# Side-chain requirements of a minibinder for a bacterial nuclease domain

## The starting interface

The starting design was an 81-residue minibinder modelled against a largely helical surface of a bacterial Phage-Barnase-EndoU-ColicinE5/D-RelE like nuclease 2 domain-containing protein. All structures and binding effects described here were model predictions, and experiments might show something different.

Target sequence: MEFTKSISGKEIRLTFKQWFHIIESHDYMGGNIEKVMETISSPDYIIKGIKGELIAIKHYHNTNIGEKCCVVVYKEEEKEGFIITAFFTSKPETIRKGGVVWQKQKLE

Starting binder sequence: MRRLRRALRRFYRRVRRSGGVITVAAIGRLFREARRYPRVQEVLFKLLRAFGFTADASSIRVTDEQLERLYRELLAALDRE

Predicted complex (target, then binder):
């Protein structure tokens, strides 16, 4: 079982059964668990989904399938949270319907 | 790298002693050690899927030949890291 801490300070868990499920759905994610964890802990921005889930997004200039954004869908509860799914996309703008609820501050 | 190599040996010995049973818990421990080694992760995932492991499984049984292939290919992947 793997954990990462979200920007709200909660421990977000990922079971290995859920990780295998993600890879079954998105086979290119095999080998990319560190990007998934980093997207939760250090996202570029977070969107709120329709059902109350959170969607963390981080841009990666180089992945095993090229330049992509990592998208991690997760849920936070009172003390902890869990990852629902993860994937790469080149079109993160199609996900932003729920509105941005957190954004990384730009540094000069 | 030394920790993952030891973890691979431990994984191999345990599966062999069990008669070829690979549990989700054993895979989870191995993935934890391989967290920073993407080539090892890719090989592990591809071989486990080839042997019939799915997200819904609690375990699979592999043949001696499948276990030897898994161990050999994971060590080779680690050497490429």
């Amino acid at each position: 079982m793997e954990f990462t801490k979200s920007i709200s300070g909660k421990e977000i868990r990922l079971t290995f059964k859920q990780w295998f499920h993600i890879i079954e759905s998105h086979d290119y994610m095999g080998g990319n668990i560190e990007k998934v964890m980093e997207t939760i802990s250090s996202p570029d921005y977070i969107i709120k989904g329709i059902k109350g889930e959170l969607i963390a997004i981080k841009h990666y200039h180089n992945t095993n399938i090229g330049e992509k954004c990592c998208v991690v869908v997760y849920k936070e509860e009172e003390k902890e949270g869990f990852i629902i799914t993860a994937f790469f996309t080149s079109k993160p703008e199609t996900i932003r319907k729920g509105g941005v609820v957190w954004q990384k501050q730009k540094l000069e | 790298m030394r920790r993952l190599r030891r973890a691979l040996r431990r994984f191999y010995r345990r599966v062999r002693r069990s008669g070829g049973v690979i549990t989700v818990a054993a895979i989870g421990r191995l993935f934890r050690e391989a967290r920073r080694y993407p080539r090892v992760q890719e090989v592990l995932f591809k071989l486990l899927r080839a042997f019939g492991f799915t997200a819904d499984a609690s375990s699979i049984r592999v043949t001696d030949e499948q276990l030897e292939r898994l161990y050999r290919e994971l060590l080779a992947a680690l050497d490429r890291e």

The binder presented its second and third helices and the loops following them. Its Ile27, Phe31, Phe45, Leu48, Phe53 and Ala55 gathered around target Phe20, while the backbone of Ala55 formed a hydrogen bond to target Glu24. Beyond this hydrophobic cluster, binder Val24 lay against target Lys17, binder Pro38 and Gln41 met target Gly31, and binder Arg35 formed salt bridges with target Glu2 and Glu34.

## The second helix and its adjoining loop

The first candidate changed binder Phe31 to Lys and was predicted to bind more weakly. The phenylalanine had rested against target Phe16 and Phe20, whereas the lysine variant could not be placed reliably on the target. A flexible, charged side chain was probably a poor match for this aromatic patch. The starting sequence remained the working design.

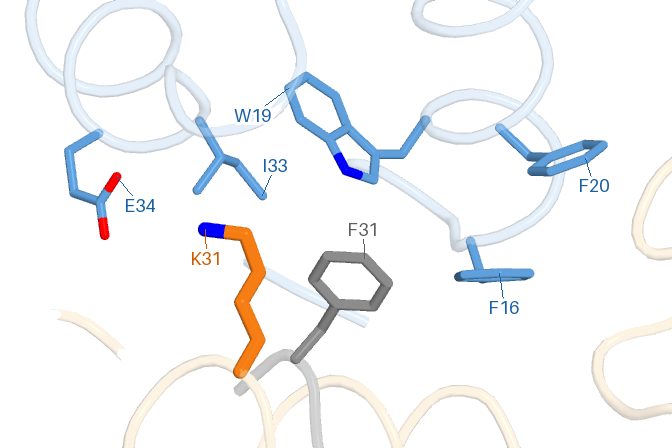
Binder Phe31 to Lys, with the old side chain in gray, the new one in orange, and target Phe16, Trp19, Phe20, Ile33 and Glu34 in blue. These views use one predicted model apiece and draw its polar contacts as dashes; the text goes by what most predictions agree on, which may be fewer bonds.

The next candidate combined Val24 to Gln, Arg36 to Tyr and Ser58 to Tyr in the binder, and predicted affinity rose. Gln24 lay against target Phe16, where valine had contacted Lys17. In the loop, Tyr36 settled against target Glu34, which arginine had only grazed, while position 58 made no lasting contact with either side chain. Binder Asp56 also gained a salt bridge with target Lys17. The gain could not be assigned to any one substitution, and all three entered the working design.

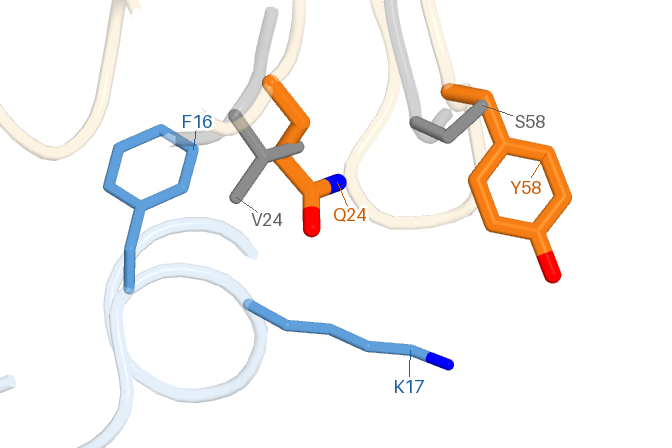
Binder Val24 to Gln and Ser58 to Tyr, shown with target Phe16 and Lys17.

Changing binder Gln24 to Ile was predicted to impair binding severely. Glutamine had contacted target Phe16, but no dependable complex emerged with isoleucine. Greater hydrophobicity was thus no advantage beside this aromatic ring, perhaps because the site suited a longer side chain without branching near the backbone. Gln24 was retained.

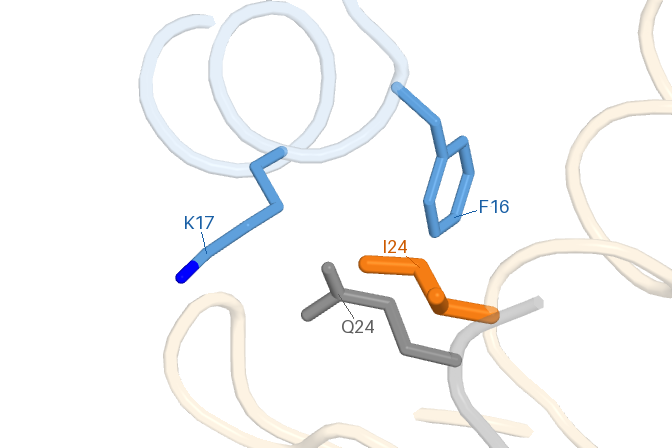
Binder Gln24 to Ile beside target Phe16 and Lys17.

With binder Arg35 to Asn, predicted affinity fell sharply. Arginine had reached from the loop to pair with target Glu2 and Glu34, and its replacement left the binding mode uncertain. Asparagine is shorter and neutral, so it presumably lacked both the reach and the charge for these acidic residues. The working design kept Arg35.

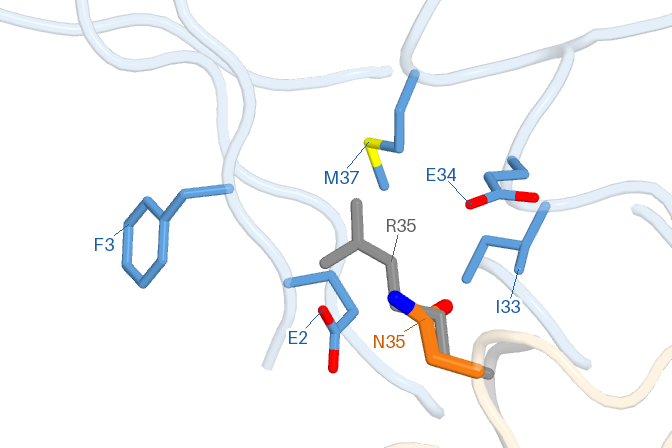
Binder Arg35 to Asn with target Glu2, Phe3, Ile33, Glu34 and Met37.

## The third helix and its flanking loops

The candidate carrying binder Ala55 to Asp was predicted to bind far more weakly and was set aside. This loop alanine had fitted against target Phe20 and His21, with its backbone bonded to target Glu24. The aspartate variant had no well-defined position on the target, plausibly because it brought a negative charge close to that glutamate and into a snug site.

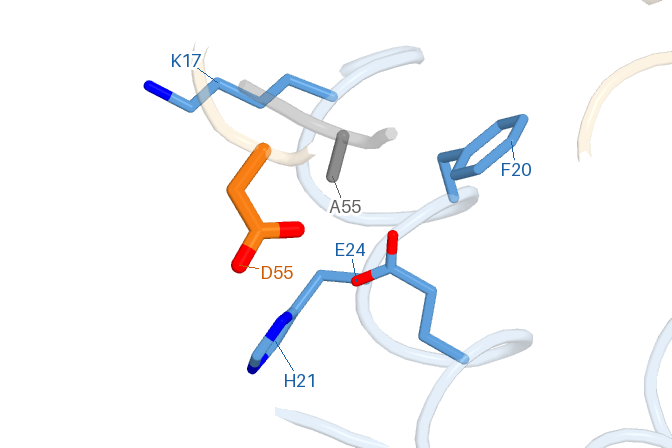
Binder Ala55 to Asp, overlaid on the earlier design's pose, with target Lys17, Phe20, His21 and Glu24.

On the binder's third helix, Arg49 to Trp caused a large fall in predicted affinity. In the working design, arginine lay along target Phe20 and Glu24 and formed a salt bridge with the latter. Tryptophan offers a broad ring but neither the charge nor the flexibility of arginine, which may explain why no convincing arrangement was found. Arg49 stayed.

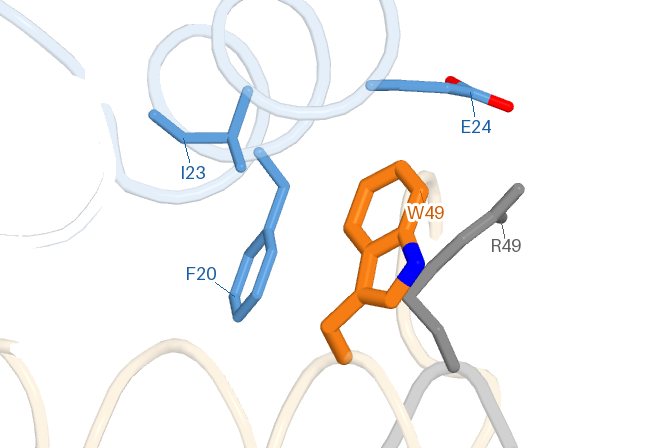
Binder Arg49 to Trp near target Phe20, Ile23 and Glu24.

Together, binder Ala25 to Glu, Gln41 to Ser and Phe45 to Leu were predicted to impair binding greatly. Ala25 had made no persistent contact, whereas Gln41 had met target Gly31 and Phe45 had covered target Phe20 and Ile23. The variant's own contacts could not be established. Smaller side chains at positions 41 and 45 might have left gaps, but the individual effects were inseparable, and none of the substitutions was kept.

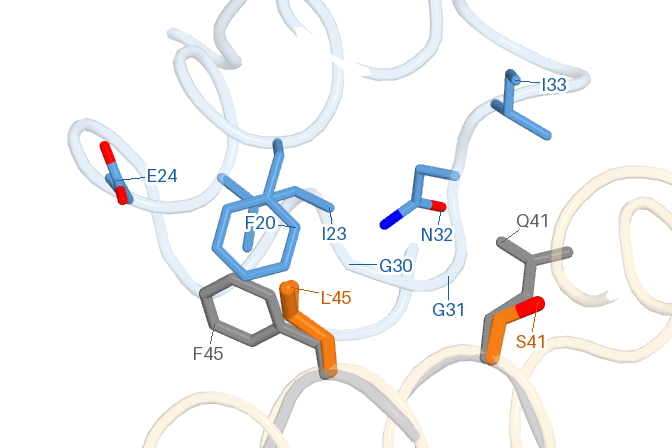
Binder Phe45 to Leu and Gln41 to Ser, overlaid on the earlier design's pose, with target Phe20, Ile23, Glu24, Gly30, Gly31, Asn32 and Ile33.

Another candidate joined binder Arg35 to Val, Phe45 to Leu and Leu48 to Val, and predicted affinity again dropped steeply. It removed the charge that paired with target Glu2 and Glu34, replaced the ring against target Phe20 and Ile23, and shortened a leucine that only brushed Phe20. No reliable placement resulted, and the candidate was discarded. Given the asparagine result, losing Arg35 might have sufficed, so the cost of Leu45 itself remained unknown.

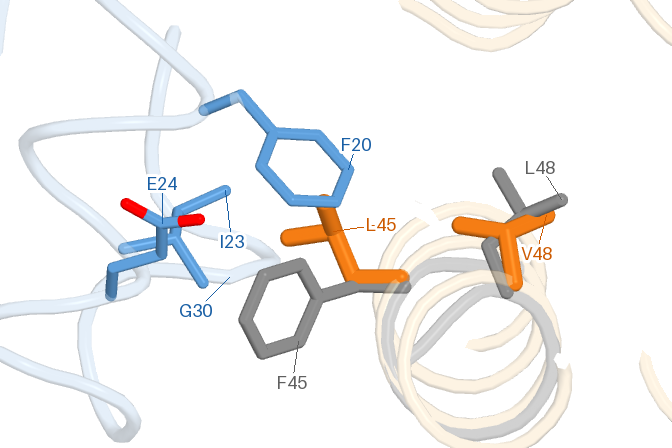
Binder Phe45 to Leu and Leu48 to Val, overlaid on the earlier design's pose, with target Phe20, Ile23, Glu24 and Gly30.

Changing binder Ala55 to Phe gave a candidate predicted to bind much more weakly. Alanine's close fit against target Phe20 and His21 gave way to an unresolved interface, and alanine was retained. Since an uncharged ring fared poorly as aspartate had, limited room seemed a likelier shared explanation than charge alone.

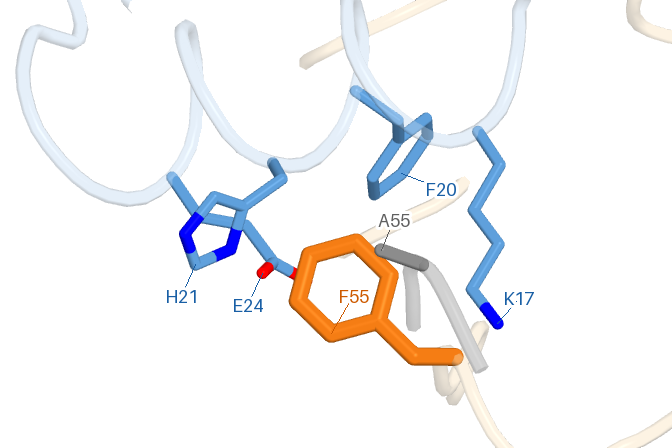
Binder Ala55 to Phe, overlaid on the earlier design's pose, with target Lys17, Phe20, His21 and Glu24.

Binder Pro38 to Ser lowered predicted affinity substantially and was not adopted. Proline, near the start of the third helix, had rested on target Gly31; with serine, the binder's orientation was uncertain. The rigid ring may have both shaped the helix entrance and supplied a compact surface against the glycine backbone.

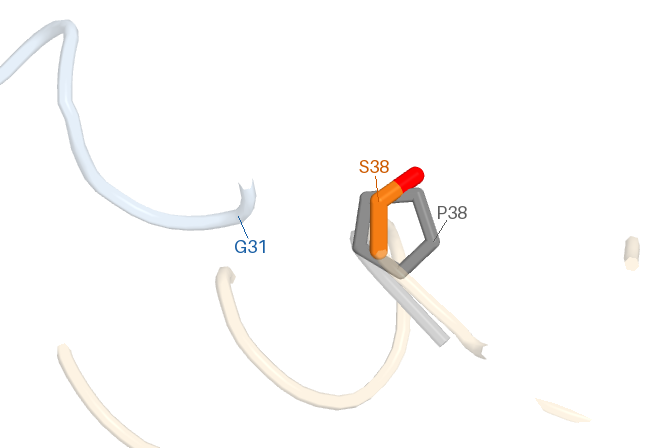
Binder Pro38 to Ser opposite target Gly31.

The substitution of binder Ala55 to Pro was predicted to impair binding strongly. The contacts with target Phe20, His21 and Glu24 could no longer be modelled with confidence. Proline lacks the backbone amide hydrogen needed to donate a bond to glutamate, and it restricts loop geometry. All three replacements could therefore have disturbed the same close backbone approach, and Ala55 remained.

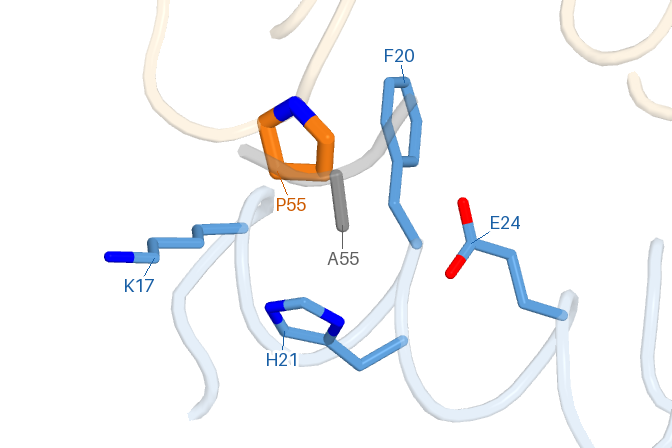
Binder Ala55 to Pro with target Lys17, Phe20, His21 and Glu24.

When binder Tyr36 was changed to Asn, predicted affinity fell markedly. Tyrosine had lain against target Glu34, whereas the asparagine variant yielded no trustworthy complex. A small amide probably could not replace the broad surface of the ring, and the working design was unchanged.

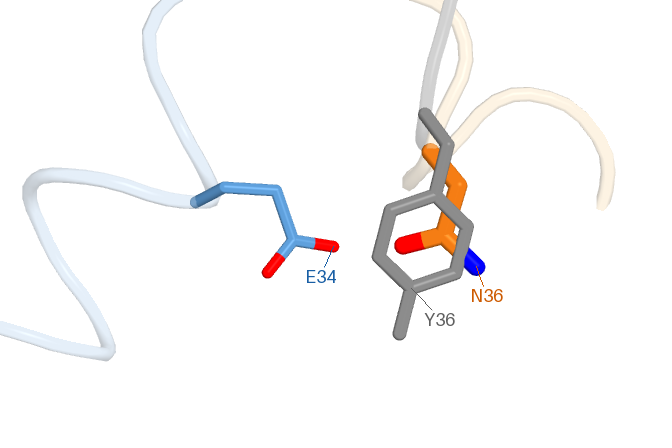
Binder Tyr36 to Asn beside target Glu34.

## The surface around target Phe16 and Glu34

The candidate with binder Phe31 to His was predicted to bind more tightly. Histidine preserved the contact with target Phe16 and also met target Trp19, forming a hydrogen bond with it. Elsewhere, binder Phe45 gained contact with target Gly30. Read alongside the lysine result, this suggested that polarity was useful here when carried on a compact aromatic ring with a bonding partner in reach. His31 joined the working design.

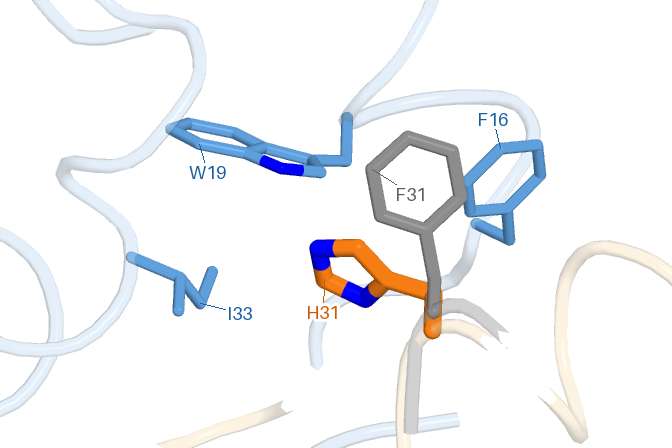
Binder Phe31 to His with target Phe16, Trp19 and Ile33.

Returning binder Tyr36 to Arg produced a steep fall in predicted affinity. The ring against target Glu34 was removed, and the binder could not be positioned dependably. Although arginine might seem the natural partner for glutamate, it had made only glancing contact in the starting design. Both single replacements of Tyr36 pointed to the value of its flat surface, and it was kept.

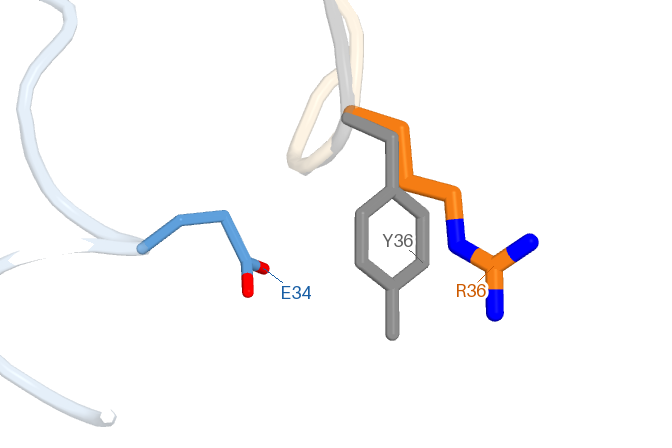
Binder Tyr36 to Arg, overlaid on the earlier design's pose, with target Glu34.

## The periphery and the cluster around target Phe20

Returning binder Tyr58 to Ser was predicted to improve binding greatly. Neither side chain at this loop position touched the target consistently, so the contacts did not explain the result. It did suggest that the earlier triple substitution had gained despite Tyr58, although the background had since changed. Ser58 was carried into the working design.

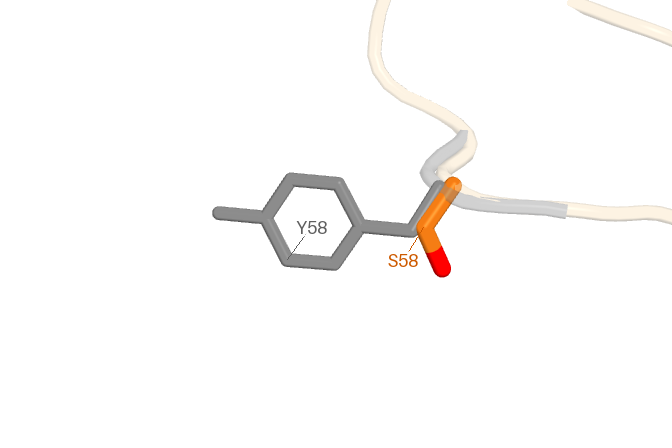
Binder Tyr58 to Ser, with no target residue near enough to be drawn.

With binder Glu42 to Ser, on the third helix, the candidate was predicted to bind far more weakly. Glutamate had lightly touched target Gly30, Gly31 and Asn64, while serine grazed only Gly30. Contacts also disappeared between binder Gln24 and target Lys17, and between binder Phe45 and target Gly30. Glu42, which was retained, may therefore have helped to seat the wider interface despite its slight direct contact.

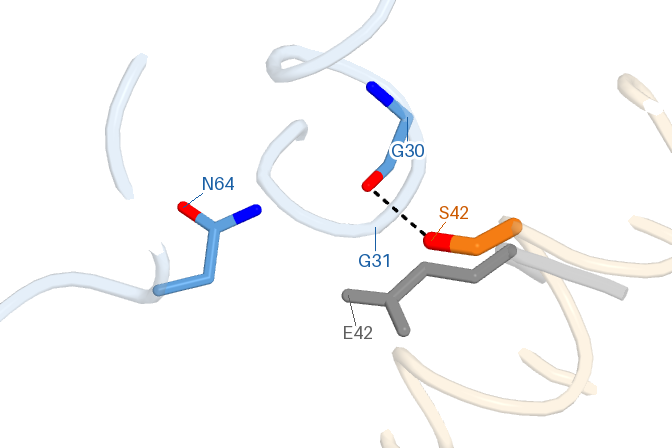
Binder Glu42 to Ser near target Gly30, Gly31 and Asn64.

Changing binder Phe53 to Lys made predicted affinity fall heavily, and the substitution was rejected. Lysine still reached target Phe20 from the loop, but binder Gln24 again lost target Lys17, and binder Phe45 lost target Gly30. A charged chain apparently could not stand in for an aromatic ring in this hydrophobic cluster, even while touching the same residue.

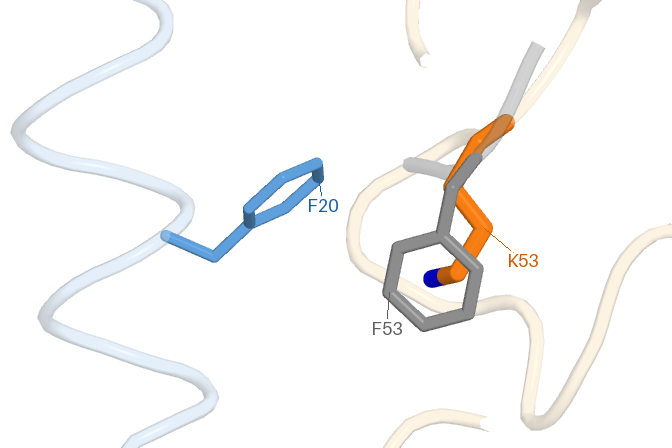
Binder Phe53 to Lys beside target Phe20.

## The interface as a whole

The best design overall was the candidate in which Ser58 had been restored. It differed from the start by Val24 to Gln, Phe31 to His and Arg36 to Tyr, had a confidently modelled interface, and was predicted to bind far more tightly than the starting design.

Final binder sequence: MRRLRRALRRFYRRVRRSGGVITQAAIGRLHREARYYPRVQEVLFKLLRAFGFTADASSIRVTDEQLERLYRELLAALDRE

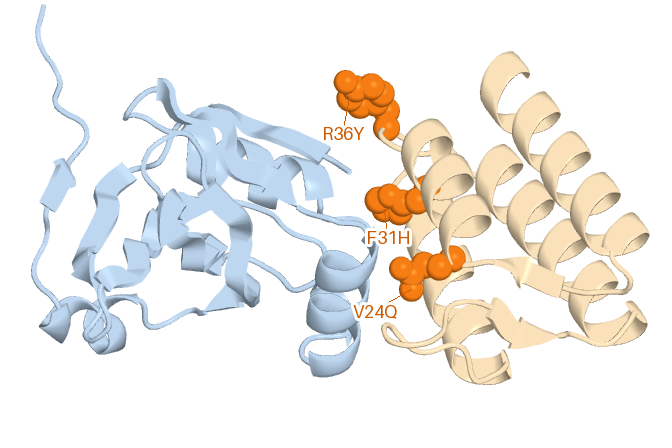
The whole final complex, with the target in pale blue, the binder in pale orange, and side chains that differ from the start as orange spheres.

The predictions favored a hydrophobic enclosure for target Phe20, with an aromatic ring at binder position 53 and a small alanine at 55 whose backbone could bond to target Glu24. Binder Phe45 lay at the center of this surface, although it was replaced only in combination with other residues. Beside target Phe16, the preferred binder residues were glutamine at 24 and histidine at 31, the latter offering both a ring and a hydrogen bond to target Trp19.

Around that core, the predictions favored a long, positive side chain at binder position 35 for target Glu2 and Glu34, with tyrosine next to it at 36. They also favored keeping binder Pro38 and Glu42 by the target's glycine loop, Arg49 alongside target Phe20, and serine over tyrosine at 58. In the binder, they disfavored lysine at 31 or 53, isoleucine at 24, asparagine at 35 or 36, arginine at 36, serine at 38 or 42, tryptophan at 49, and added bulk, negative charge or proline at 55.